Designing a minibinder for bacterial ribosomal protein uS10

How do you grip a surface that mixes greasy side chains, charges and exposed backbone? Burying the greasy parts pays, but polar groups that lose their water need new partners. That is the problem posed by this site on uS10, a protein of the bacterial small ribosomal subunit. All structures and outcomes here are computed, with nothing measured at the bench.

Target sequence: MVKKKEASVKEEVRPKLRIKLRAYDHKVIDNSARQIIEIVTRYGIQVSGPIPLPTEIHKYTVNRSTFVHKDAREQFEIRIHKRLIEILSPNQKVIEALQNLNLPAGVDIEIKT

Starting binder: SEELYRQLAEIDIARARLQRQVARTEREIARLKGELARLRRAADPDEGAIAAVSQMIRKAMIEVARLDLMLYDLHEQEVRINKRLAAMQ

This is the structural model for those sequences.
Amino acid sequence: MVKKKEASVKEEVRPKLRIKLRAYDHKVIDNSARQIIEIVTRYGIQVSGPIPLPTEIHKYTVNRSTFVHKDAREQFEIRIHKRLIEILSPNQKVIEALQNLNLPAGVDIEIKT
Amino acid sequence: SEELYRQLAEIDIARARLQRQVARTEREIARLKGELARLRRAADPDEGAIAAVSQMIRKAMIEVARLDLMLYDLHEQEVRINKRLAAMQ
């Protein structure tokens, strides 16, 4: 008969807010992650992270079209840094703070509940 | 009591309204993500438009999170009302 109580308790899963940050500049993404964490912790809300996710590396070979030096060739790589922040049991005050947050233009955000 | 059942009915209405808002906002996010992908593939990318669409997506994702929290709050209210109704038997 106790099993009914256990099932009811397990159904009280509090919502999480998962914030994934993506940026080309590691300084920008780390500053943004810090900013988010500082805001959330002011409200006494539990937060995990920032967790570094694997960097996406894309390599390109291009021929230079300009009339400049040979040393201006050839291979470029683009690095996309990623961070994960989890906010446990966010409240409406945290959501309002996040709505008003100004992040640099170079930071992409994915937010999931 | 009659009041508690009225409150449950109001919760059902509010929940349905919020769920429709979530669905609309999620469809808009999908549309904006398609627009962003198209802008990024253009031969001459418009960085201003890319930044603007990216910000619209960000704000829409935060709105979905806001709506989900409101849905959770409604669920908690419903649980409390149902516990009171069960105790009255």

Each variant is made from the working design, the best so far, and compared with it. Residues belong to the binder unless marked as the target's.

Is R40M+Y72E something I'd regret ordering? Result: probably; predicted binding gets worse. R40, on helix 1, forms a salt bridge with target D108, and Y72, on helix 2, rests against target R14 and P15. The variant cannot be placed reliably, and losing either the charge or the ring could be responsible.

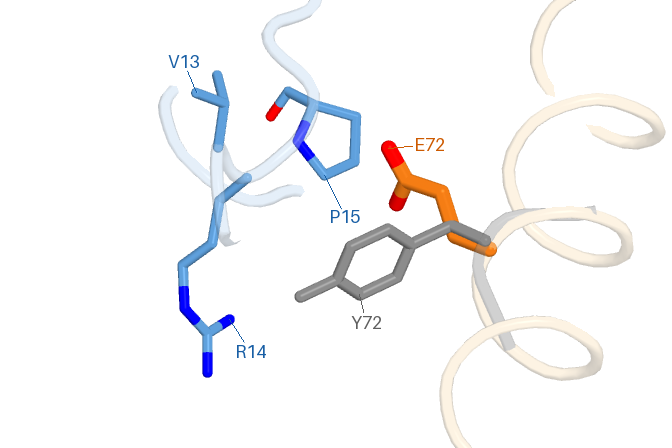
Y72E laid onto the earlier pose by target V13, R14 and P15, with the old side chain gray, the new orange and target residues blue. In every panel, a dashed line is a polar contact in that particular model; only those that persist from model to model count as bonds in the text.

Would R41A+M70Q make the binder better? Result: probably not; predicted binding looks unchanged. Position 41 on helix 1 has no steady partner before or after, and M70 on helix 2 gives up only a brush with target Q92.

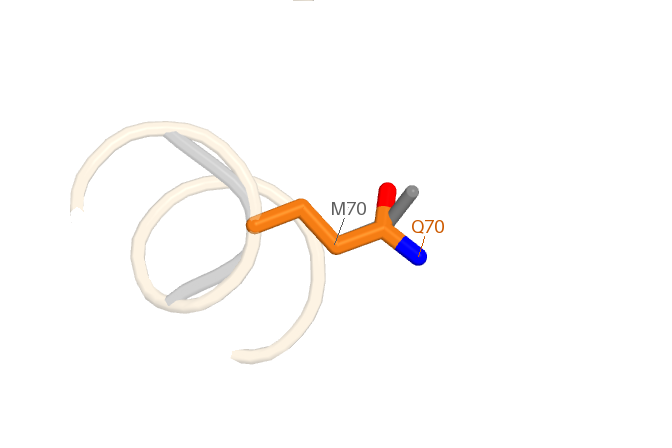
M70Q, with the old binder laid onto the new pose and no target residue near enough to draw.

Is R40T+L69Y worse at binding than the working design? Result: yes, it is predicted to be far worse. The edits remove the arginine facing target D108 and enlarge a helix 2 leucine nestled against target P90 and I95. Tyrosine may crowd that spot, but no dependable arrangement emerges to show it.

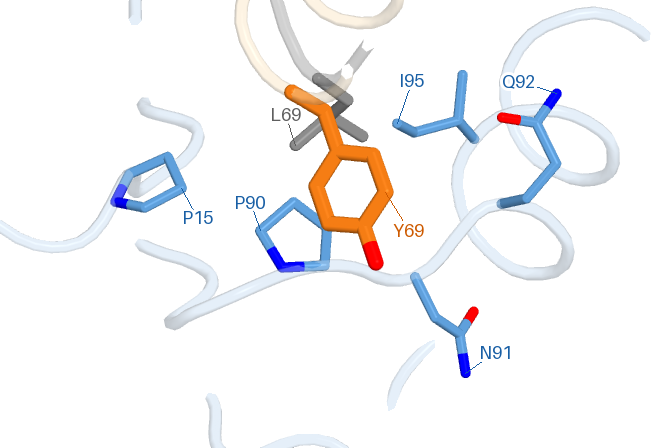
L69Y among target P15, P90, N91, Q92 and I95.

Does K33R+D68L still hold the target as well? Result: no, its predicted hold is far weaker. K33 on helix 1 has no steady partner here, whereas D68 on helix 2 hydrogen-bonds to target T113. Leucine's side chain cannot do that, making it the likelier culprit, though the variant's placement is uncertain.

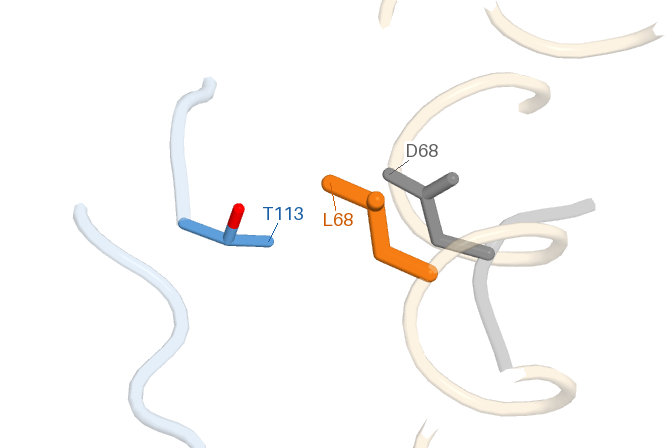
D68L beside target T113.

Does M70L help, hurt or leave things level? Result: neutral, by prediction. The glancing contact with target Q92 disappears again, suggesting that it contributes little.

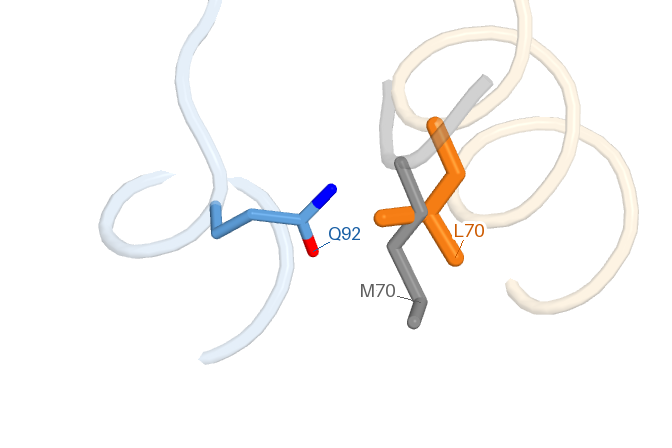
M70L near target Q92.

Would I regret ordering L69Y+D73G? Result: probably; computed binding is far worse. D73 on helix 2 has no lasting contact to lose, and the variant finds no convincing fit. Both variants with Y69 fare badly, which points to crowding near target P90 and I95, although glycine could also loosen the helix.

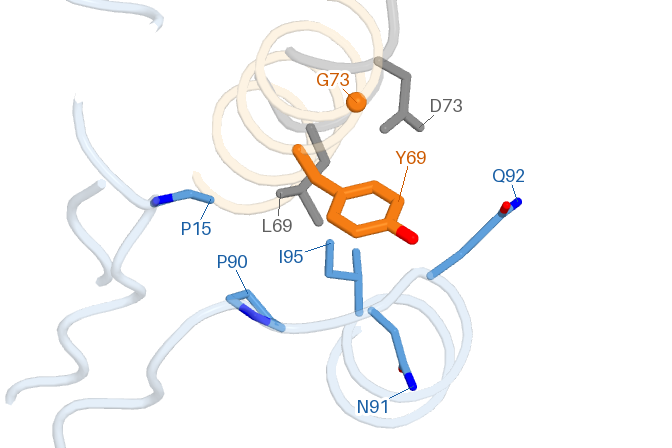
L69Y+D73G with target P15, P90, N91, Q92 and I95.

Would I62H improve the binder? Result: probably not; it looks far worse in the prediction. I62 on helix 2 lies against target Q99 and I111, while the histidine variant cannot be positioned with confidence. A polar ring probably suits this largely greasy patch poorly.

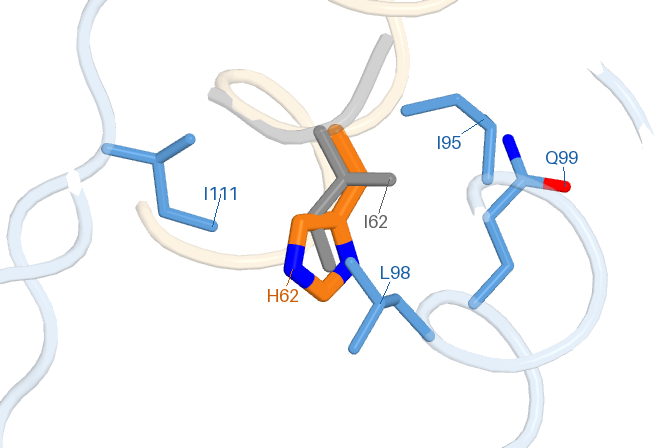
I62H laid onto the earlier pose, beside target I95, L98, Q99 and I111.

Is I62L worse at binding than the working design? Result: no, it is predicted to be better. Leucine keeps the contacts with target Q99 and I111 and adds target I95 and L98, while binder K59 also engages target Q99. Leucine and isoleucine are the same size, so the gain probably comes from where the side chain branches. I62L is carried forward.

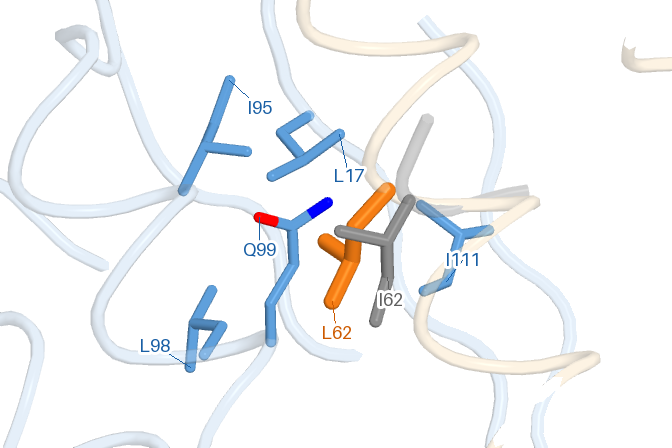
I62L among target L17, I95, L98, Q99 and I111.

Does A51Q+R58Y hold on as well as before? Result: yes, and far better, as modelled. Both positions are on helix 2. Where A51 had no regular contact, Q51 hydrogen-bonds to the backbone of target L103 and leans on target A105. R58 bonded to the backbone of target L101 and touched target I109; Y58 bonds to the backbone of target L98 and sits among target L98, L103, I109 and I111, natural company for an aromatic ring.

Binder Q55 also gains hydrogen bonds to the backbone of target L101 and L103, while K59 stops packing against target Q99. Neither edit can claim the credit alone, and both join the working design.

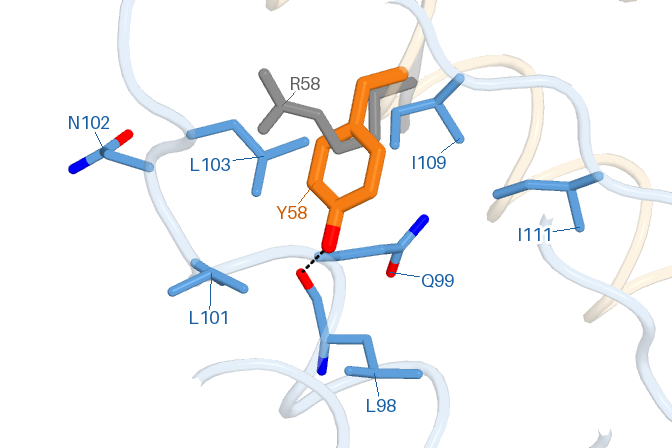
R58Y with target L98, L101, L103, I109 and I111.

How does Y58F+R80H rate: helpful, harmful or neutral? Result: neutral in the prediction. F58 loses the hydrogen bond but keeps the greasy neighbours and adds target L101. Position 80 on helix 2 has no steady contact either way.

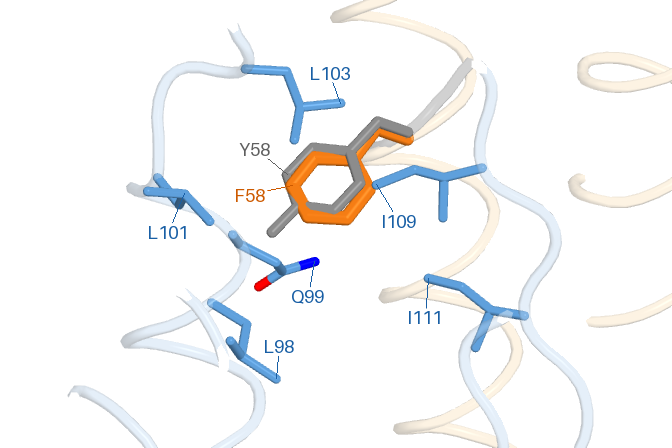
Y58F among target L98, Q99, L101, L103, I109 and I111.

Is R40K an order I'd regret? Result: not really; expected binding is about the same. Lysine keeps the charge but loses the salt bridge to target D108, so that bridge seems dispensable in this design.

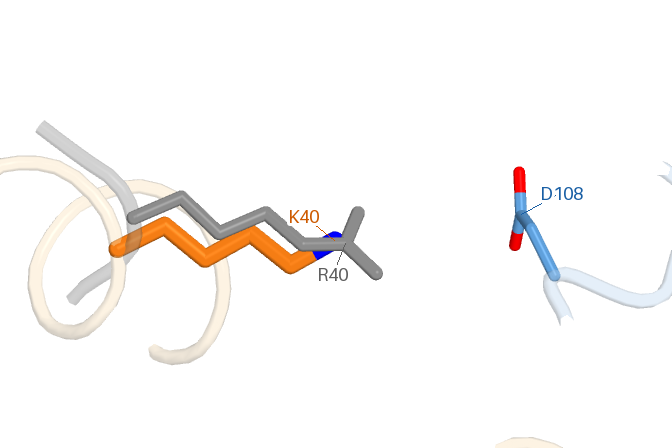
R40K near target D108.

Would Y58F alone make the binder better? Result: probably not; computed binding looks unchanged. Phenylalanine lies against target L101, L103, I109 and I111 without the bond to target L98. The ring appears to matter more than the hydroxyl. The working design keeps Y58.

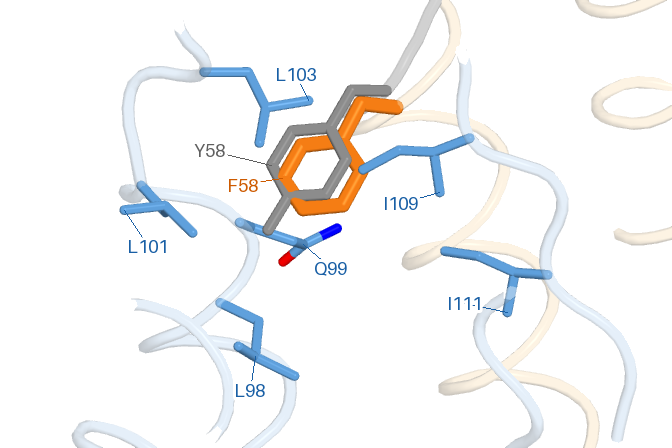
Y58F beside target L98, L101, L103, I109 and I111.

Is K33A+Q55F a weaker binder than the working design? Result: yes, far weaker by prediction. In the working design, K33 now pairs with target E110, and alanine removes that salt bridge. F55 merely grazes target L101 and cannot make glutamine's bonds to the target backbone. R40, Q51 and M61 also lose contacts with target D108, L103 and E110, respectively. Either edit could drive this wider loosening.

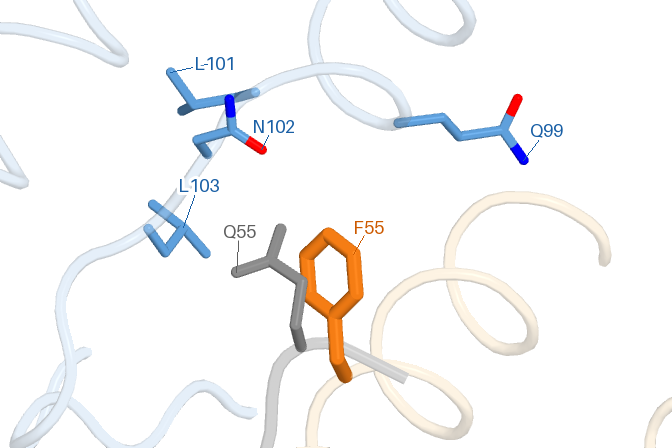
Q55F beside target Q99, L101, N102 and L103.

Does E76N still hold the target as well? Result: yes, and its predicted hold is even better. E76 on helix 2 had no steady partner, but N76 rests on target E12 and hydrogen-bonds to the backbone of target V13. H75 gains bonds to the backbone of target S8 and E11, and V79 meets target K10. Removing a negative charge may let this glutamate-bearing loop approach. E76N is carried forward.

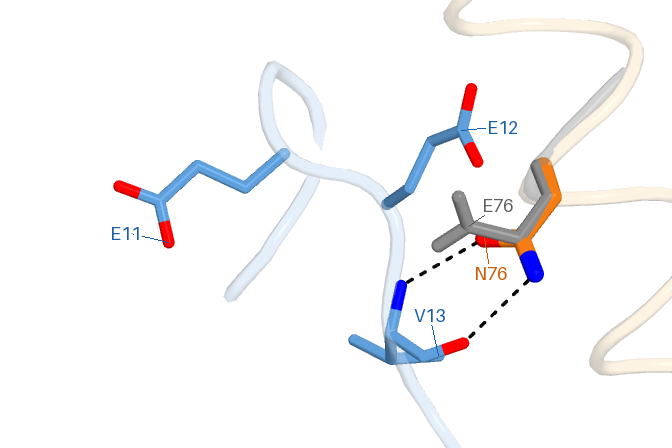
E76N by target E11, E12 and V13, with the old binder laid onto the new pose.

Does K59S+R66N help, hurt or do neither? Result: it hurts predicted binding. Both new helix 2 residues make hydrogen bonds, S59 to target Q99, which K59 only skimmed, and N66 to target Q92. But R66's packing against target Q92 and I95 disappears, as do H75's bonds to the target backbone and R80's packing against target E12. The new bonds apparently do not repay those losses.

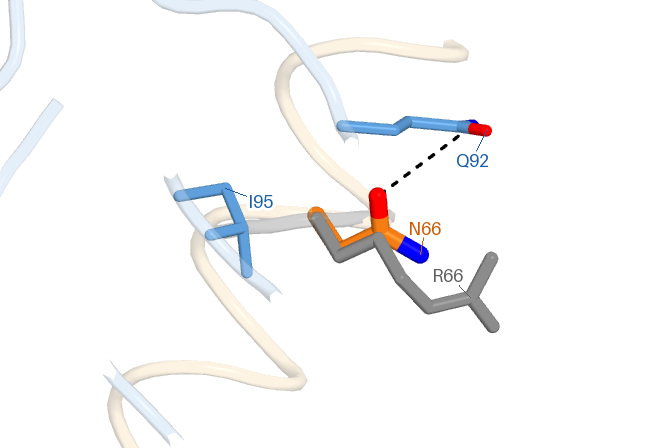
R66N beside target Q92 and I95.

Would I regret ordering H75S? Result: not really; modelled binding is comparable. Serine gives up histidine's bonds to the backbone of target S8 and E11 and its packing against target V9 and V13. The contacts do not explain why this costs so little.

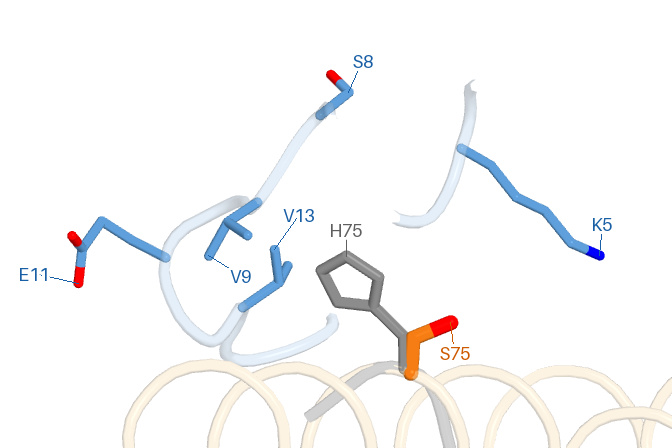
H75S near target K5, S8, V9, E11 and V13.

The best design overall carries A51Q+R58Y+I62L+E76N. It is predicted to bind far better than the start, with a confidently modelled interface.

Final binder: SEELYRQLAEIDIARARLQRQVARTEREIARLKGELARLRRAADPDEGAIQAVSQMIYKAMLEVARLDLMLYDLHNQEVRINKRLAAMQ

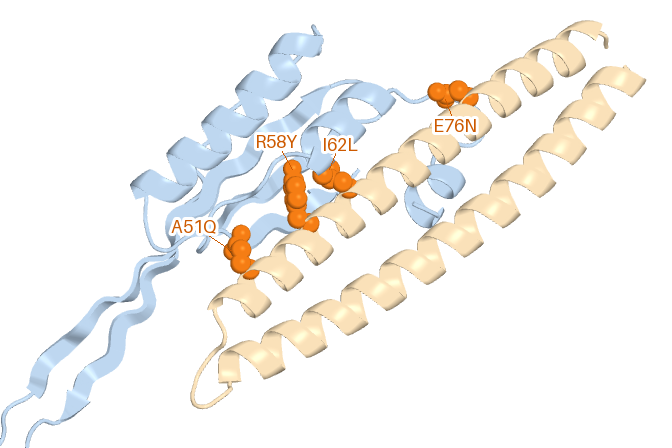
The whole final complex, with the target pale blue, the binder pale orange and side chains that differ from the start as orange spheres.

What does this target want? The predictions favor a helix that lays greasy side chains across target I95, L98, L103, I109 and I111: an aromatic ring at 58 and leucine at 62, accompanied by M61 and L69. Around that core they favor amides that can bond to loop backbone, with glutamines at 51 and 55 and asparagine at 76, though only the last is tested alone.

They argue against histidine at 62 and, less certainly because the edits come in pairs, against tyrosine at 69, greasy replacements at 55 or 68, glutamate at 72, and shortening K33 or R66. Positions 41, 70 and 75 tolerate the edits tried, and 40 accepts lysine, so a contact seen in a model is not always one the design needs.